Biochemist: The target is a bacterial DUF2283 domain-containing protein, with this sequence: MKVHFDEKLDALYFHLDDSKIVESEEIQPGIIFDFNDQNQVVGIEIIQVRTRIPHANFKKIELEVS

The starting nanobody is: QVQLVESGGGLVQPGGSLRLSCAASGFSVRLYTMYWVRQAPGKGPEWLSHMSRGTNVTKYTDSVKGRFTISRDNAKNTLYLQMNSLKPDDTAVYYCVAVHLAYGDLDYWGQGTQVTVSS

Predicted starting complex, target first:
């Protein structure tokens, strides 16, 4: 899993799987799911990130695994 | 087959206006980040404006802000650039570019359309 923040676009992309994207759906304004040919989510794009998470620091991302 | 085809370029006098079109096929312009980029002779590419995926968030470089307007028509699958108050410095080949953050450096580029601003 890879997370990419593009500062110029103010967009986050979550890479969940490497299979080819064949369909996409905007499930809410500015939140887009990308699907493979098995209807599985392979990526998620979130735009206008700083308006959604105004104090976000993407230089420091914490992943907690229990 | 992803394809982008620009049109609407031409010769125009300073102060004039042009509207560029970018017809897309093989994907929806709503679901890609769409850019206009220009390249003048002997200069590097200048990324002028973009429109976000889904929601119509737009951004412009300072050199064109207030003069150029990016828009799209999702029903026609077409991106536009309205260019007003054109200057000789706007002379360049104009490209439509589709970007998807999932693909990194695999941007899709059109062939370009020439805009010439001259007396």
């Amino acid at each position: 899993m890879k997370v990419h923040f593009d500062e110029k676009l103010d967009a986050l992309y979550f890479h969940l799987d490497d299979s080819k994207i064949v369909e996409s759906e905007e499930i809410q304004p500015g939140i887009i799911f990308d699907f493979n040919d098995q209807n599985q989510v392979v990526g998620i794009e979130i735009i206008q990130v700083r308006t959604r998470i105004p104090h976000a620091n993407f230089k420091k991302i914490e992943l907690e695994v229990s | 087959q992803v394809q982008l085809v620009e049109s609407g370029g031409g010769l125009v006098q300073p102060g004039g206006s042009l509207r560029l079109s970018c017809a897309a096929s093989g994907f929806s312009v709503r679901l890609y980040t769409m850019y206009w980029v220009r390249q003048a002779p002997g200069k590097g590419p200048e990324w002028l404006s973009h429109m976000s995926r889904g929601t119509n968030v737009t951004k412009y470089t300072d050199s064109v802000k207030g003069r150029f307007t990016i828009s799209r028509d999702n029903a026609k699958n077409t991106l536009y650039l309205q260019m007003n108050s054109l200057k000789p410095d706007d002379t360049a080949v104009y490209y439509c570019v589709a970007v998807h953050l999932a693909y990194g450096d695999l941007d899709y580029w059109g062939q370009g359309t020439q805009v010439t601003v001259s007396s």

Structural biologist: All the structures and binding outcomes here are predictions, with no measured affinities behind them.

Biochemist: Numbering sequentially along each chain, the first change is T33S in the binder's CDR1, where the threonine rests against target L9. By your best estimate, does it strengthen, weaken or preserve binding?

Structural biologist: Preserves it, by this estimate. Serine still meets L9, so threonine's extra methyl group seems dispensable. The starting design remains our reference, the best so far.

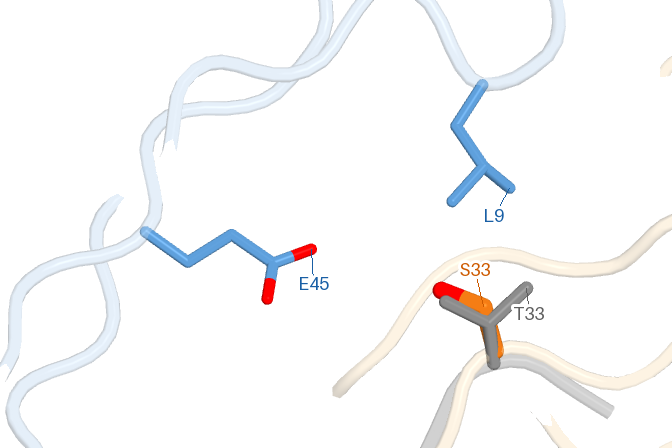
T33S near target L9 and E45, with the old side chain in gray, the new one in orange and target residues in blue. Only one of the repeated predictions is pictured each time, with dashes for its possible hydrogen bonds; only those that persist from model to model count as bonds in the text.

Biochemist: Binder K59, in CDR2, only grazes target K8. How does K59D alter recognition?

Structural biologist: Predicted recognition is about the same. An aspartate might pair with that lysine, but it makes no lasting contact with the target. The position is probably too peripheral for its charge to matter, and K59 stays.

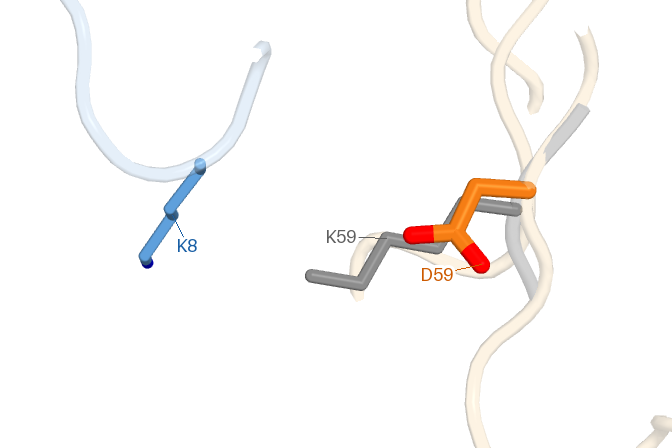
K59D shown with target K8.

Biochemist: R53 in CDR2 forms salt bridges with target D34 and E45 and lies against I32 and E45. Which binds more tightly, the R53I variant or the reference?

Structural biologist: The reference, by a wide predicted margin. The variant cannot be placed on the target with confidence. Isoleucine is short and uncharged, so it would presumably leave both carboxylates without their partner.

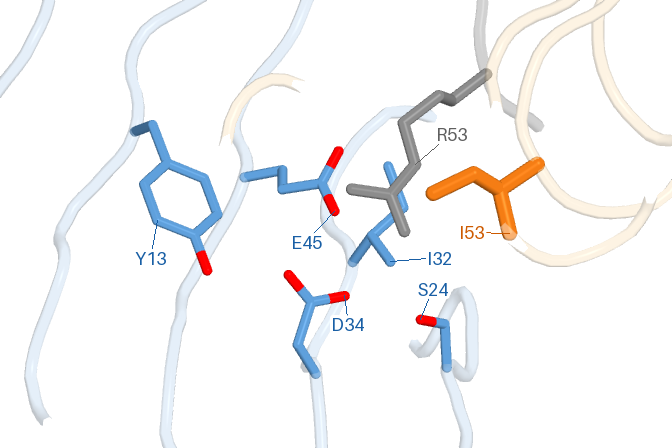
R53I among target Y13, S24, I32, D34 and E45.

Biochemist: Is R53Y, replacing that same bridging arginine, expected to enhance or reduce affinity?

Structural biologist: Expected to reduce it greatly, again with no reliable binding pose. Tyrosine has more reach and can donate a hydrogen bond, but it lacks the positive charge that this acidic patch appears to need. We keep R53.

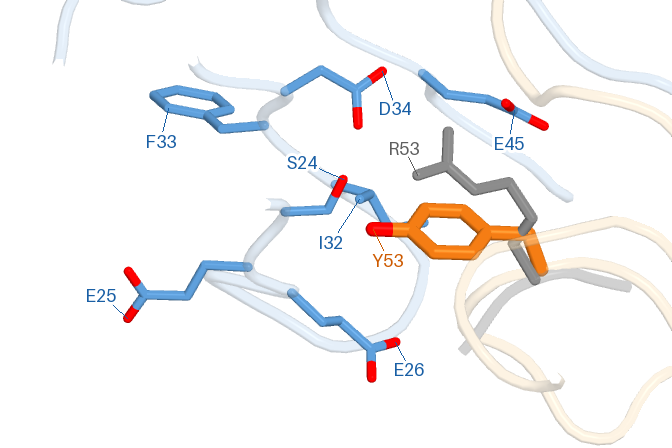
R53Y, laid onto the earlier design's pose, with target residues including I32, D34 and E45.

Biochemist: Next come Y35W and S52Y together. Binder Y35 in CDR1 touches target L9, and S52 in CDR2 touches target I47. Does this variant lose affinity?

Structural biologist: No, it is predicted to gain affinity, and it becomes the reference. W35 covers target K8 and L9, while Y52 lies against L9 and I47 and hydrogen-bonds to the L9 backbone. The larger rings plausibly enclose that target loop more fully, though this round cannot divide the credit.

Elsewhere, binder R30 gains a salt bridge to target E23, framework W47 meets K8, and T55 settles against E26. Binder R53 loses contact with I32, and H100 with Y13.

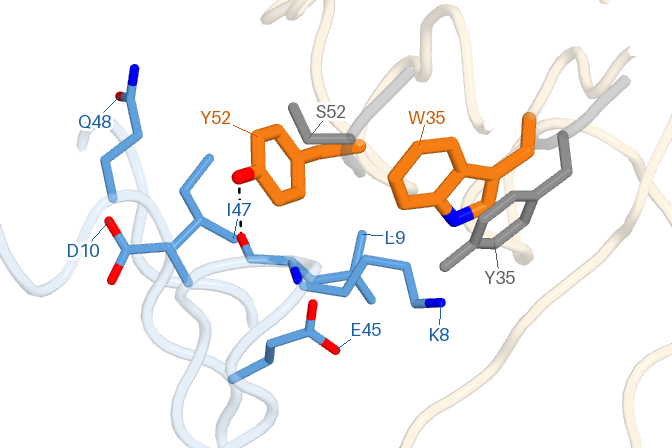
S52Y and Y35W around target K8, L9, D10, E45, I47 and Q48.

Biochemist: In this reference, L31 of CDR1 just brushes target S24. What is your estimate for binding with L31R?

Structural biologist: It strengthens, by this estimate, so R31 is carried forward. The contacts don't explain why. The arginine only skims target V22 and E23, and although binder Y103 regains contact with I21, R30 loses its bridge to E23. A positive charge may simply suit this acidic neighbourhood.

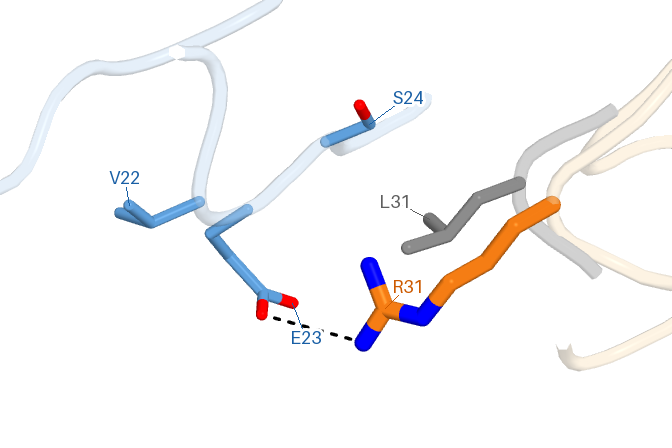
L31R beside target V22, E23 and S24.

Biochemist: Binder R53 now hydrogen-bonds to target S24 as well as bridging D34 and E45. L101 in CDR3 nestles among target D6, L9, A11, Y13 and E45. How do R53H and L101V together alter recognition?

Structural biologist: Recognition is predicted to worsen sharply, with no dependable pose, so neither is kept. Histidine is shorter than arginine and mostly neutral, and valine has less reach than leucine. The earlier substitutions at 53 suggest that losing arginine could be enough, so we cannot judge valine separately.

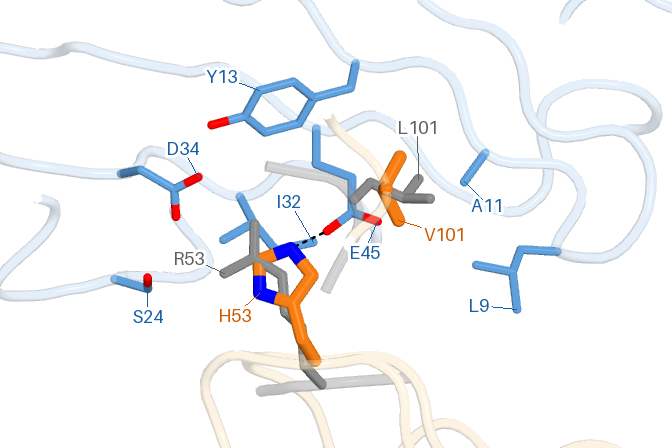
L101V and R53H with target L9, A11, Y13, S24, I32, D34 and E45.

Biochemist: Now take Y52D with L101F. Binder Y52 holds the target's L9 backbone and touches L9 and I47, while L101 occupies that site by A11 and Y13. Which binds more tightly, variant or reference?

Structural biologist: The reference is predicted to be far tighter, and the variant has no convincing placement. Aspartate swaps a broad ring for a short, charged group beside hydrophobic residues, and phenylalanine may crowd the leucine's site. Either or both could be responsible.

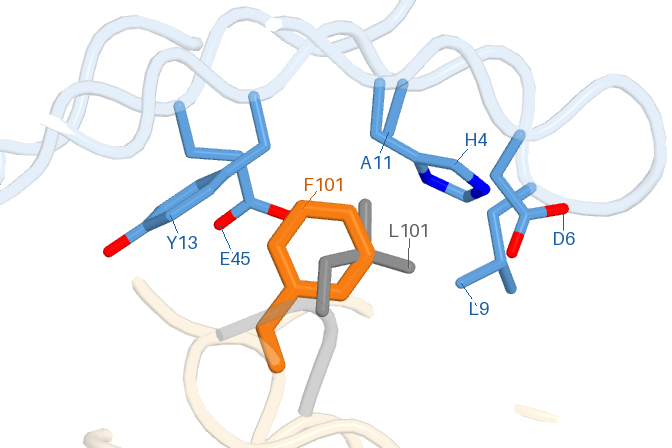
L101F with target H4, D6, L9, A11, Y13 and E45.

Biochemist: Y52S alone puts the original serine in place of the ring against target L9 and I47, with W35 retained. Is that expected to enhance or reduce affinity?

Structural biologist: Expected to reduce it greatly. Serine still touches I47, but both the L9 packing and the backbone hydrogen bond disappear. Binder W47, T55 and L101 also let go of target K8, E26 and E45, respectively. New contacts from R31 to S24, R53 to I32 and H100 to Y13 evidently don't compensate. This isolates Y52 as important in this background, probably because it braces the binder against the L9 loop, and it stays.

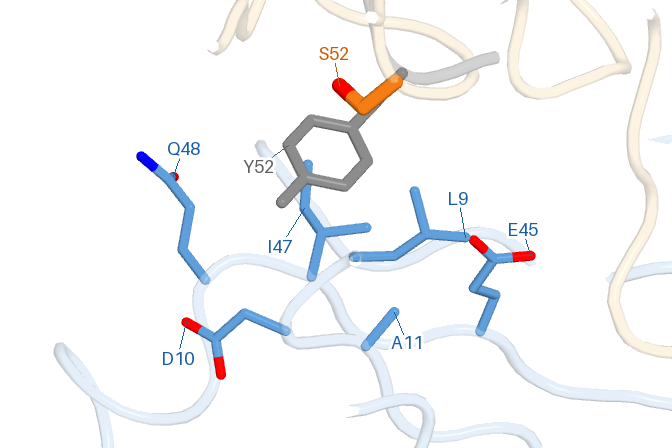
Y52S facing target L9, D10, A11, E45, I47 and Q48.

Biochemist: G54 in CDR2 makes only glancing contact with target E26. Does the G54L variant lose affinity?

Structural biologist: No, predicted affinity rises, and this is the new reference. Leucine lies across target S24, E25 and I32, and neighbouring R53 recovers its contact with I32. The likely benefit is that a nonpolar side chain buries surface that glycine left uncovered.

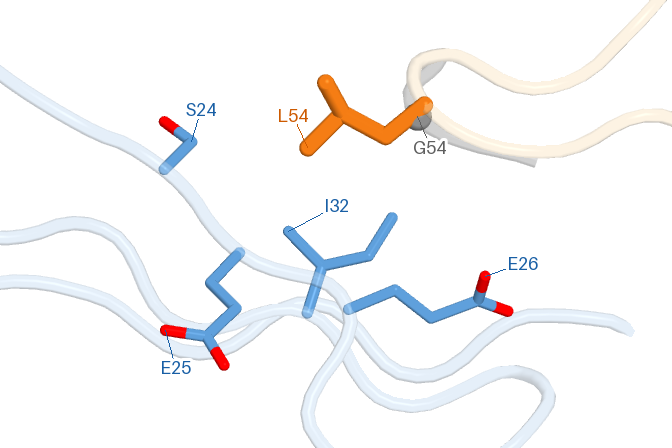
G54L against target S24, E25, E26 and I32.

Biochemist: Further along CDR2, T55 rests on target E26, and V57 on I47 and Q48. Would you estimate that T55R with V57Y strengthens, weakens or preserves binding?

Structural biologist: Weakens it, by this estimate, so both are dropped. R55 keeps contact with E26 and adds a salt bridge, while Y57 retains I47 but loses Q48. An exposed salt bridge often yields little, and the larger residues may fit less well, but neither change can be blamed individually.

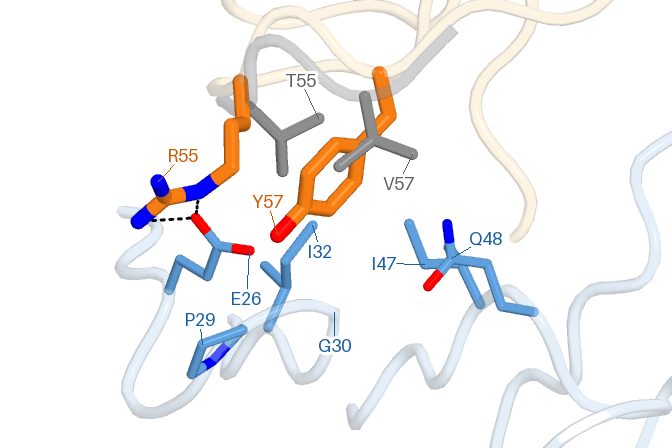
V57Y and T55R with target E26, P29, G30, I32, I47 and Q48.

Biochemist: A102 in CDR3 sits against target Y13. How does A102L alter recognition?

Structural biologist: Recognition worsens in the prediction. Leucine meets target H15 instead of Y13, and binder Y103 comes off I21. The extra bulk seems to displace this part of the loop, so alanine stays.

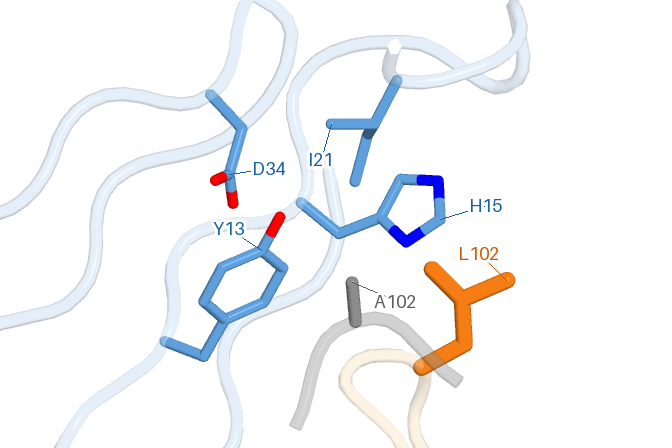
A102L near target Y13, H15, I21 and D34.

Biochemist: Compare the reference with A102G plus Y103L, which replace the alanine on target Y13 and the tyrosine on target I21. Which binds more tightly?

Structural biologist: Neither, as they are predicted to be about equivalent. Glycine makes only faint contact with Y13, H15, I21 and D34, while leucine keeps the I21 contact. A small residue followed by a hydrophobic one appears sufficient, though the two effects could offset each other. The reference is unchanged.

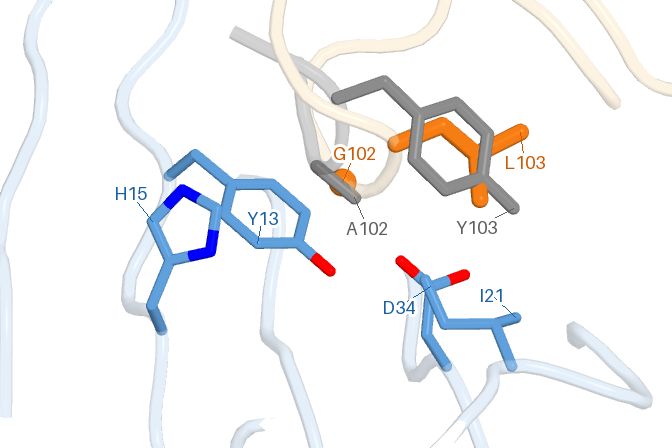
A102G and Y103L with target Y13, H15, I21 and D34.

Biochemist: Is L101N expected to enhance or reduce affinity? That is the binder leucine surrounded by target D6, L9, A11, Y13 and E45.

Structural biologist: Expected to reduce it. Of those partners, asparagine keeps only Y13. The backbone of binder A102 gains a hydrogen bond to E45, Y103 moves from I21 to Y13 and H15, and T33 loses L9. Asparagine is close to leucine in size, so its polarity is probably the problem in a site partly lined by nonpolar groups. L101 is retained.

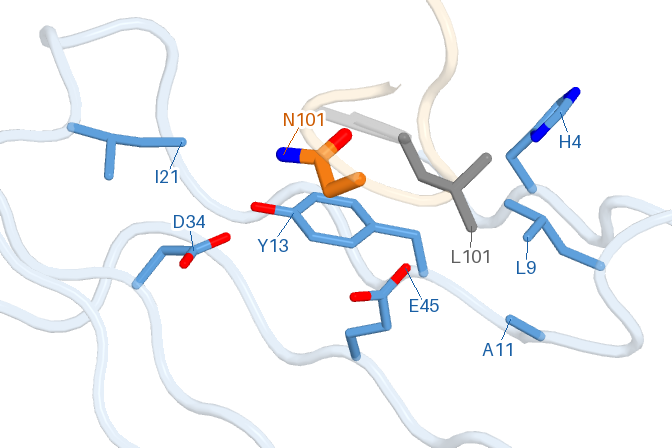
L101N among target residues including L9, A11, Y13 and E45.

Biochemist: Y103F removes the hydroxyl from the binder ring that leans on target I21. Does the variant lose affinity?

Structural biologist: No, predicted affinity is preserved. Phenylalanine leans on I21 too, suggesting that the hydroxyl adds little. With no clear gain, Y103 remains.

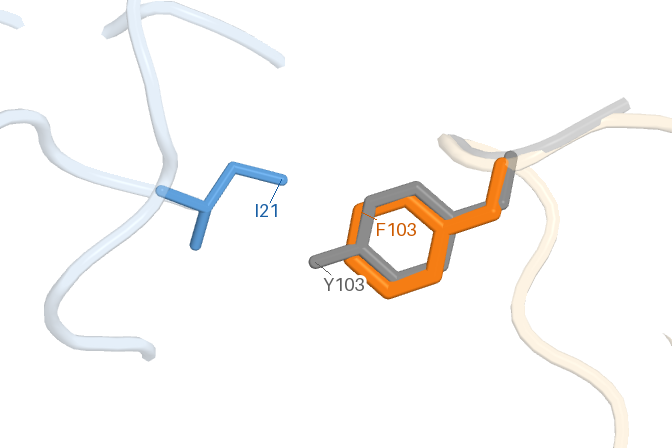
Y103F beside target I21.

Biochemist: Binder L54 covers target S24, E25 and I32. What is your best estimate for binding with L54I?

Structural biologist: Preserved, by this estimate. Isoleucine keeps those contacts and adds E26, while binder T55 gains I32 and V57 loses Q48. Either branched hydrophobic side chain seems able to cover the patch, and the reference keeps leucine.

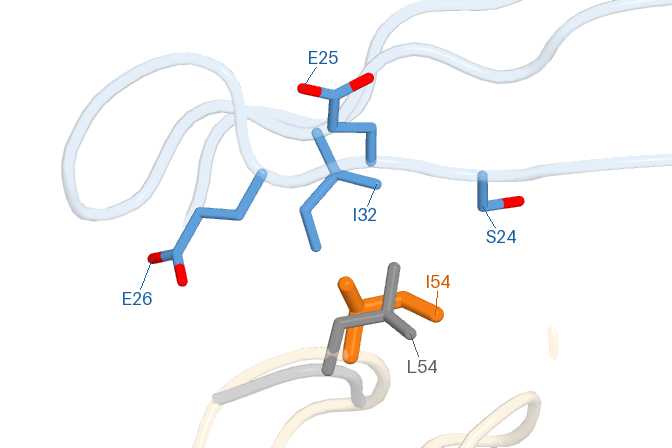
L54I against target S24, E25, E26 and I32.

Biochemist: Which design is best overall?

Structural biologist: The one carrying L31R, Y35W, S52Y and G54L. It is predicted to bind far better than the starting nanobody, with a confidently modelled interface. Its sequence is: QVQLVESGGGLVQPGGSLRLSCAASGFSVRRYTMWWVRQAPGKGPEWLSHMYRLTNVTKYTDSVKGRFTISRDNAKNTLYLQMNSLKPDDTAVYYCVAVHLAYGDLDYWGQGTQVTVSS

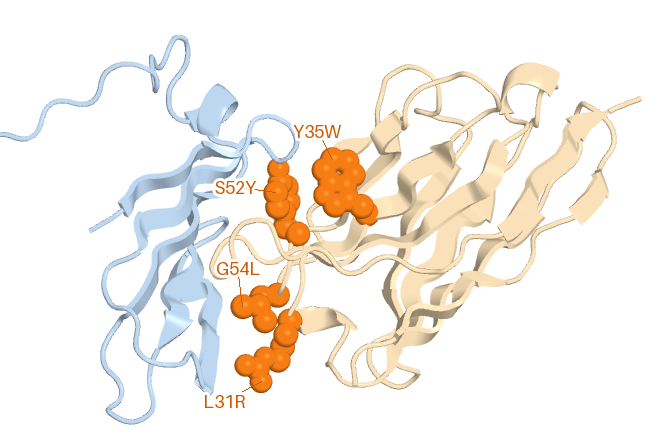
The final complex, with the target in pale blue, the binder in pale orange and the side chains that differ from the start as orange spheres.

Biochemist: What does this target want from a binder?

Structural biologist: The predictions favor three main anchors. Arginine at binder position 53 pairs with target D34 and E45. Tyrosine at 52 covers L9 and I47 and hydrogen-bonds to the L9 backbone. Leucine at 101 fills the site around L9, A11 and Y13.

Around these, they favor leucine or isoleucine at 54 to cover target I32 and its neighbours, a small residue at 102 by Y13, and a hydrophobic side chain at 103 on I21. Binder T33, W35, W47 and H50 surround the target's K8 and L9, although W35's own contribution is untested. Arginine is preferred to leucine at 31 for unclear reasons, while 33 tolerates serine and 59 tolerates aspartate.

They argue against removing the charge at 53, shrinking 52, putting a polar residue like asparagine at 101, adding bulk at 102, or enlarging 55 and 57 together, even when that brings a new salt bridge.